# Substitutions in a helical minibinder against a DUF223 protein

The site on this malvid DUF223 domain-containing protein posed a mixed chemical problem. Aromatic and aliphatic side chains lay among charged residues and loop backbone, so a partner had to cover nonpolar surface without stranding polar groups. The starting binder, 76 residues long, approached it with two helices.

Target sequence: MSPEESDKLLESMFGREDWEFERIICNADLDQKGDIIVLVDEVKKYIAPGLKKKEVQDLENGKPIDILLFDEDFKAFYKLKLNFSRPYFLLCDTTLFYDNKKLTVGRRLGFRYEPCFAMLVVKSLN

Starting binder: EPSTSEVLEFLKDILRGLEKIRDAIKDAIDEFFDDNGGPNDDDDDDDAESRVLADIALILMRLMRFVEKLIKKLEA

Co-folded model of the target and the binder:
């Protein structure tokens, strides 16, 4: 089954996915294969409610937590870190994701958090 | 004819079963990272296993979210 056929089947069964926040890739992201910025409001609204109490405490204390990233397009998993780096949160350990995703400037990435898997899901929206 | 309370109990039982499957899938994902250093190992068997695991995880996360939404709708 092709990825397009799989996506349409899942949408038919479960409805359209809601992407909770987005990031548009810029030159700085590609040049450094750097950390992905996540805004405090985005973490508070979409990610923190699905975290365990210790994970929330660790983030508040400046300790990174483990977070899985699932690339829905390539069906690939990545082990990242989420850390508070004032004034934002950062997703760290992203080099392999950038290498495999082969992103270009202007690419819109949609993110949603799946608390049942403790996993951040990403998909190209354009 | 089941009552709303009976439907809710059934859906919660389904979700509990899905959570057990999710735990097994998460354990497999974690073991994959521990054994193979991640999804881009050159081993072809690992690539096929990773894709099956990813397909199952995607279906399961969509199904669990769907069931959770139904439960919330009926509780409202």
């Amino acid at each position: 089954m092709s990825p397009e056929e799989s996506d349409k089947l899942l949408e038919s069964m479960f409805g359209r996915e809601d992407w909770e926040f987005e990031r548009i890739i810029c030159n700085a992201d590609l040049d450094q294969k750097g950390d992905i910025i996540v805004l405090v409001d985005e973490v508070k609204k979409y990610i923190a409610p699905g975290l365990k109490k210790k994970e929330v405490q660790d983030l508040e204390n400046g300790k990174p937590i483990d977070i899985l990233l699932f690339d829905e397009d390539f069906k690939a998993f990545y082990k990242l870190k989420l850390n508070f780096s004032r004034p934002y949160f950062l997703l760290c350990d992203t080099t392999l994701f950038y290498d495999n995703k082969k992103l270009t400037v202007g690419r819109r990435l949609g993110f949603r958090y799946e608390p049942c898997f403790a996993m951040l899901v990403v998909k190209s929206l354009n | 004819e089941p009552s709303t309370s009976e439907v809710l109990e059934f859906l919660k039982d389904i979700l509990r079963g899905l959570e057990k499957i999710r735990d097994a899938i998460k354990d497999a994902i974690d073991e994959f990272f521990d054994d193979n250093g991640g999804p881009n190992d050159d081993d072809d068997d690992d690539d096929a296993e990773s894709r099956v695991l990813a397909d199952i995880a995607l279906i399961l996360m969509r199904l669990m979210r769907f069931v959770e939404k139904l439960i919330k709708k009926l509780e409202a």

All structures were computer models, and all effects on binding were predicted from them, not measured. Each mutant was made from, and compared with, the best design so far, called the template. Substitutions always refer to the binder.

## Arg22Ile/Ala54Val/Arg62Asp/Met64Ile

Arg22 hydrogen-bonded to the backbone of target Cys116, a residue Met64 also touched. Ala54 sat against target Phe70, Lys75 and Phe77, and Arg62 paired with target Glu17. The calculation strongly disfavored this mutant, and no reliable complex emerged. Losing both arginines' polar contacts may have contributed, but no substitution could be singled out.

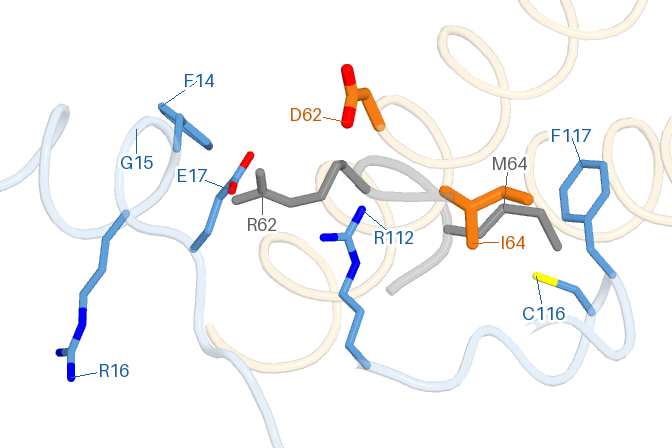
Arg62Asp and Met64Ile near target Phe14, Glu17 and Cys116, with old side chains gray, new ones orange and target residues blue. Here and below, any dashes link polar atoms that lie close in one sampled model; a bond that most other predictions lack is treated as absent in the text.

## Leu63Lys

Leu63, in the second helix, lay against target Phe14. Predicted affinity was lower with lysine. The binding mode became uncertain, perhaps because a charged group was poorly suited to covering that nonpolar ring.

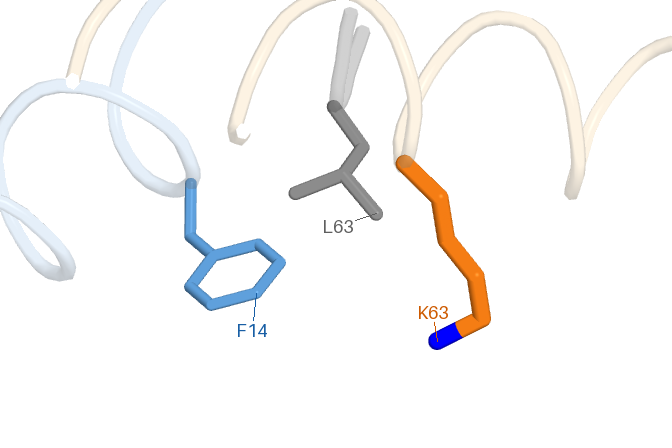
Leu63Lys beside target Phe14.

## Ala54Gly

The methyl group of Ala54, in the second helix, met target Phe70, Lys75 and Phe77. Removing it was expected to enhance affinity, and this mutant became the template. Gly54 only grazed those residues, and binder Asp55 lost its salt bridge to target Lys75. Fewer contacts did not explain a gain, though glycine may have relieved crowding.

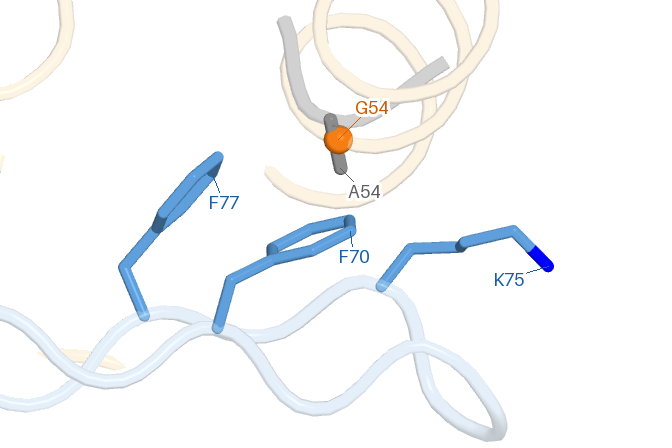
Ala54Gly among target Phe70, Lys75 and Phe77.

## Phe33Leu/Asn40Arg/Arg51Asn/Arg62Asp

Phe33 covered target Phe77, Tyr78 and Lys79, and Arg62 engaged target Phe14, Gly15 and Glu17. Arg51 brushed target Lys75, while Asn40 had no stable partner. The combination was disfavored by the calculation. Leu33 kept only Phe77, residues 40 and 51 made glancing contacts, and binder Asp34 gained a salt bridge to target Lys79. Asp62 held nothing, plausibly because it was short and repelled by Glu17.

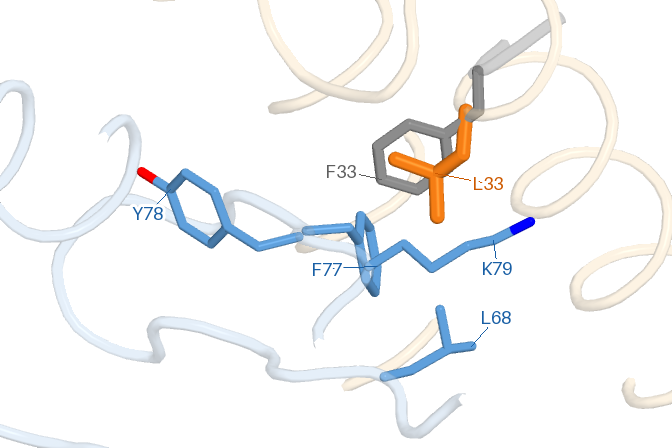
Phe33Leu near target Leu68, Phe77, Tyr78 and Lys79.

## Ala57Pro/Ile59Val/Arg62Asp/Arg65Gly

Ala57 touched target Phe77 and Phe117, and Ile59 skimmed target Leu10. Arg62 and Arg65 formed salt bridges to target Glu17 and Glu114, respectively. Predicted affinity fell sharply, and the model could not place the binder with confidence. Both positive charges were gone, and proline and glycine could also have destabilized the second helix.

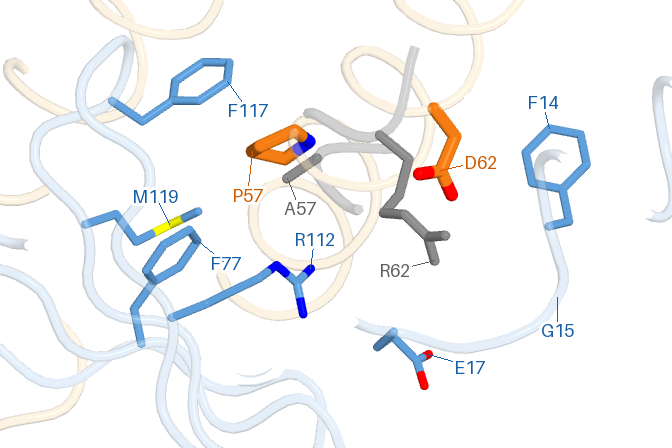
Arg62Asp and Ala57Pro near target Glu17, Phe77 and Phe117.

## Leu58Ala

Leu58 reached target Leu10, Phe70, Glu72 and Lys75. Shortening it left predicted affinity essentially unchanged, and the template was kept. Ala58 still met Phe70 and Lys75. Binder Arg62 and Arg65 gained salt bridges to target Glu72 and Glu17, respectively, possibly offsetting lost packing and backbone hydrogen bonds.

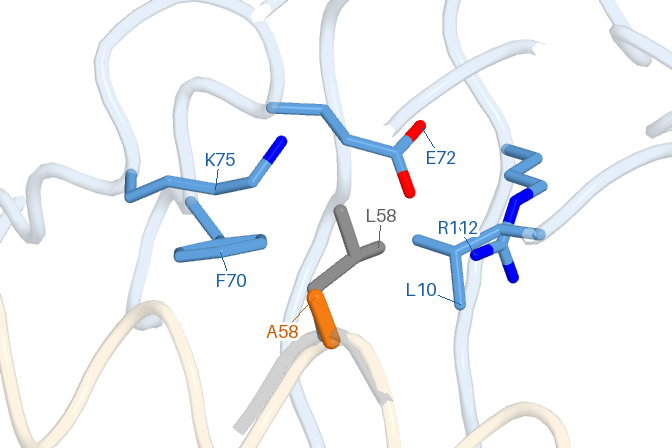
Leu58Ala near target Leu10, Phe70, Glu72 and Lys75.

## Leu53Phe/Asp55Asn/Met64Leu/Phe66Leu

Leu53 and Asp55 lightly touched target Phe77 and Lys75, respectively, while Met64 rested on target Cys116 and Phe66 on target Phe14. These substitutions were expected to reduce affinity greatly. No dependable structure resulted, so the cause remained unclear, although each exchange was chemically modest.

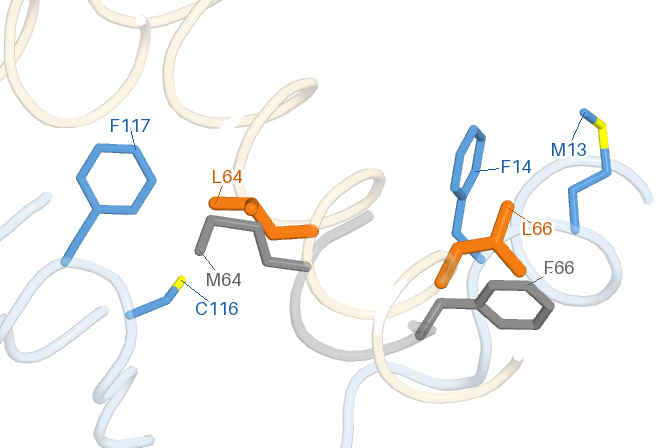
Met64Leu and Phe66Leu near target Met13, Phe14, Cys116 and Phe117.

## Arg62Gln

Arg62, in the second helix, lay along target Phe14, hydrogen-bonded to the backbone of target Gly15 and paired with target Glu17. Glutamine was strongly disfavored by the calculation. It retained only the Phe14 contact, and new packing of binder Phe66 on target Met13 did not compensate. This site apparently needed arginine's reach and charge, consistent with the Arg62Asp mutants.

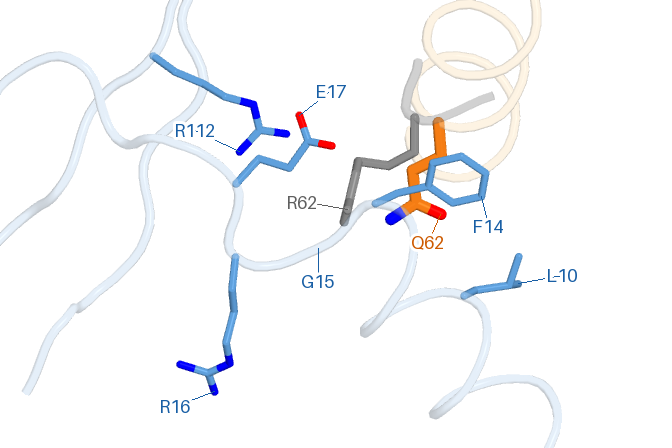
Arg62Gln near target Phe14, Gly15 and Glu17.

## Lys26Arg/Phe33Tyr/Asn40Leu/Ala57Arg

Lys26 contacted the ring and backbone of target Phe117, and Ala57 sat by target Phe77 and Phe117. Phe33 covered target residues 77 to 79, while Asn40 was unengaged. Predicted affinity was much lower, with no trustworthy binding mode. A large, charged Arg57 between aromatic rings was one possible cause.

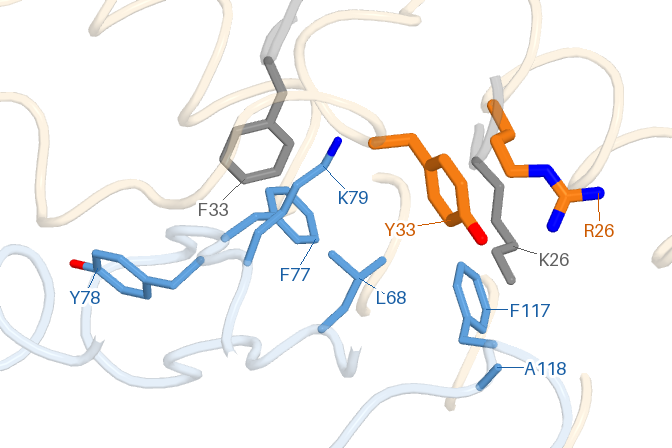
Phe33Tyr and Lys26Arg near target Phe77, Tyr78, Lys79 and Phe117, with the mutant laid onto the template's pose.

## Phe33Leu

Phe33, in the first helix, lay across target Phe77, Tyr78 and Lys79. Leucine alone was favored by the calculation and carried forward. It kept Phe77 and Lys79, while binder Ile29 reached target Met119, binder Asp34 paired with target Lys79, and binder Ser50 hydrogen-bonded to the backbone of target Lys75. The smaller side chain may have let the binder settle better. Its earlier companion substitutions had evidently masked this benefit.

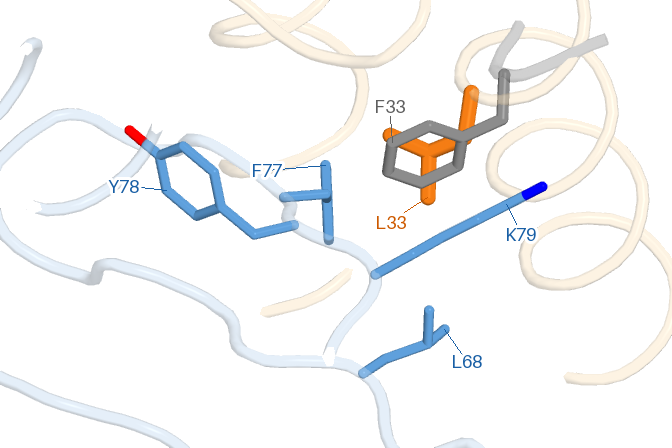
Phe33Leu against target Leu68, Phe77, Tyr78 and Lys79.

## Asp34Ala

Asp34 now formed a salt bridge with target Lys79. The calculation showed no clear preference for either residue, so aspartate stayed. Ala34 had no lasting contact, and binder Leu33 lost Lys79, while binder Ala57 regained target Phe77. The ion pair seemed dispensable, as solvent-exposed ones often are.

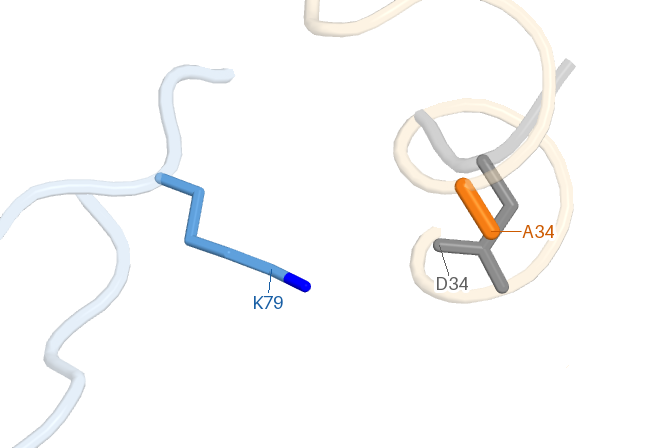
Asp34Ala beside target Lys79.

## Lys26Met/Met61Ile/Met64Ile/Lys73Phe

Lys26 engaged target Phe117, Met61 touched target Glu114, Phe117 and Val121, and Met64 met target Cys116. Lys73 had no steady partner. Predicted affinity was higher, making this the new template.

Met26 kept the Phe117 packing without the backbone hydrogen bond, Ile61 traded Val121 for Cys116, and Ile64 barely reached Cys116. Phe73 found target Met1 and Glu5. Binder Arg62 shifted from target Phe14 to Met13, and binder Arg65 added a salt bridge to target Glu17. Extended nonpolar coverage may have helped, but the credit could not be divided.

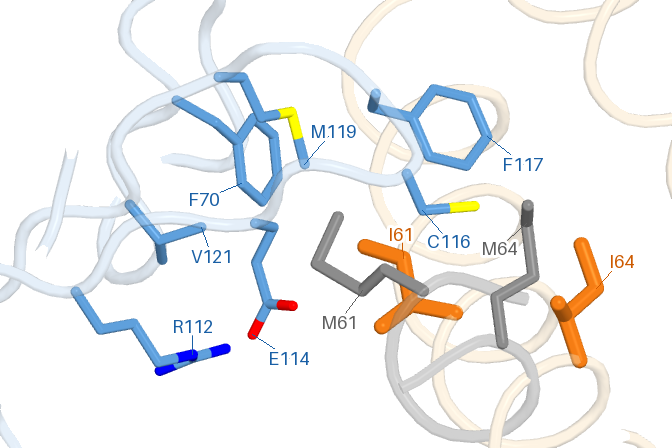
Met61Ile and Met64Ile near target Glu114, Cys116, Phe117 and Val121.

## Arg22Gln/Ile25Ala/Met26Ile/Leu53Ala

Arg22, Ile25 and Met26 surrounded target Phe117, with Arg22 also bonding to the backbone of target Cys116. Leu53 grazed target Phe77. A large drop in affinity was predicted, and the binder's position was unresolved. Together, the first-helix substitutions may have dismantled the pocket for Phe117.

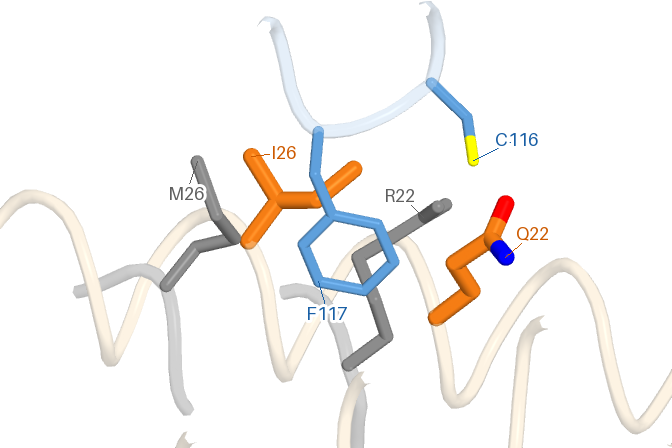
Arg22Gln and Met26Ile by target Cys116 and Phe117.

## Arg22Met

Arg22 combined packing on target Phe117 with a hydrogen bond to the target Cys116 backbone. Methionine was expected to reduce affinity substantially. It touched both residues but lacked the hydrogen bond, and binder Leu60, Ile61 and Arg62 each lost packing. The guanidinium group probably anchored this target loop in a way that nonpolar contact could not.

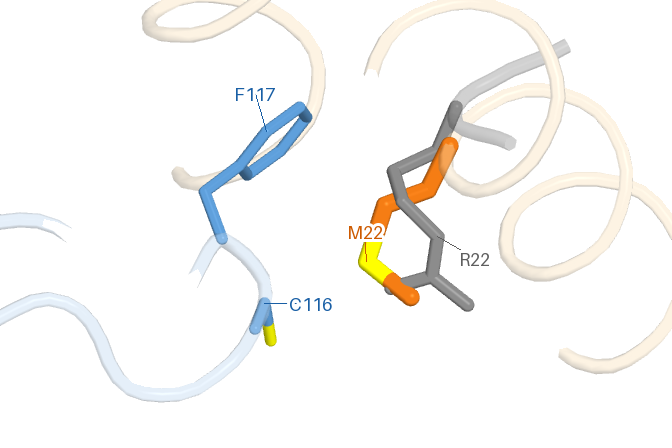
Arg22Met by target Cys116 and Phe117.

## Ser3Thr

Ser3, near the binder's N-terminus, had no regular contact with the target. Predicted affinity was about the same, and serine was retained. Thr3 likewise stayed clear of the interface.

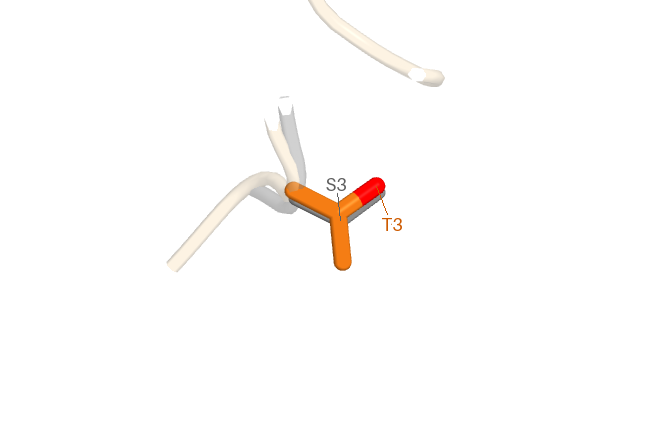
Ser3Thr, with no target residue close enough to be drawn.

## Arg22Leu/Ile25Tyr/Gly54Leu/Arg65Asn

Arg22 held the backbone of target Cys116, Ile25 met target Phe117, Gly54 skimmed target Phe70 and Phe77, and Arg65 bridged target Glu17 and Glu114. The calculation heavily disfavored the mutant and gave no convincing complex. Removing Arg22 had already proved costly alone, and bulk at 54 and lost charge at 65 may have added to the penalty.

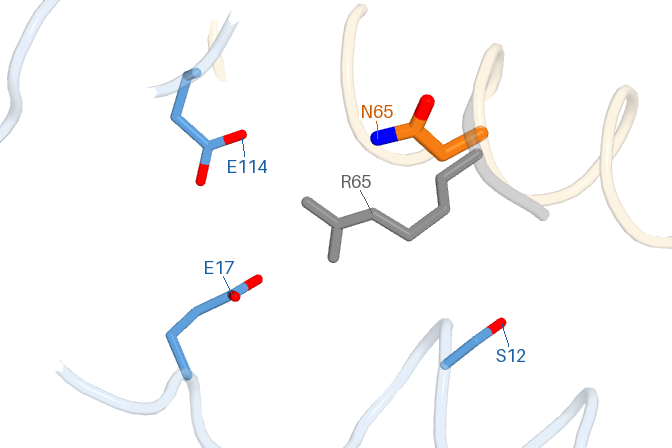
Arg65Asn near target Ser12, Glu17 and Glu114, with the mutant laid onto the template's pose.

## The final design

The best design carried Lys26Met/Phe33Leu/Ala54Gly/Met61Ile/Met64Ile/Lys73Phe. Its predicted affinity was much higher than that of the starting binder, and its interface was modelled with confidence.

Final binder: EPSTSEVLEFLKDILRGLEKIRDAIMDAIDEFLDDNGGPNDDDDDDDAESRVLGDIALILIRLIRFVEKLIKFLEA

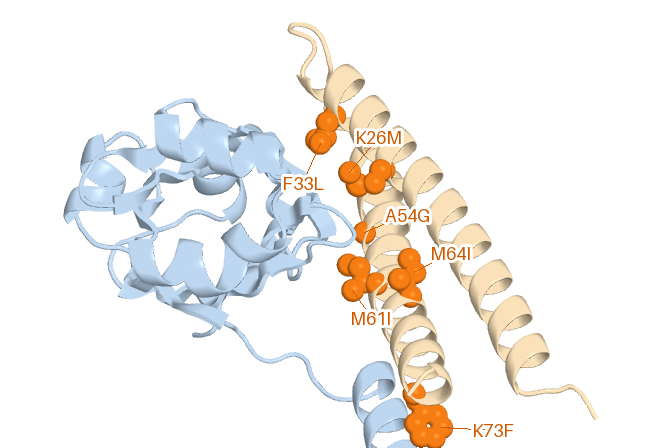
The final complex, with the target pale blue, the binder pale orange and side chains that differ from the start as orange spheres.

## What the target wanted

The predictions favored a nonpolar pocket for target Phe117, built from binder Ile25, Met26, Ala57, Leu60 and Ile61, and held by polar anchors. The best-supported anchors were binder Arg22, at the backbone of target Cys116, and binder Arg62, at target Glu17 and the nearby backbone. Binder Arg65 paired with target Glu17 and Glu114, but was never varied alone.

Near target Phe70 and Phe77, smaller residues were preferred: glycine over alanine at binder position 54, and leucine over phenylalanine at 33. Binder Phe66 and Phe73 covered the target's N-terminal region, although their individual worth was untested. Binder positions 3, 34 and 58 tolerated the substitutions tried.

The calculations argued against replacing Arg22 or Arg62 and against lysine at 63. Evidence against bulk at 54, or proline or arginine at 57, was weaker because it came only from combined substitutions.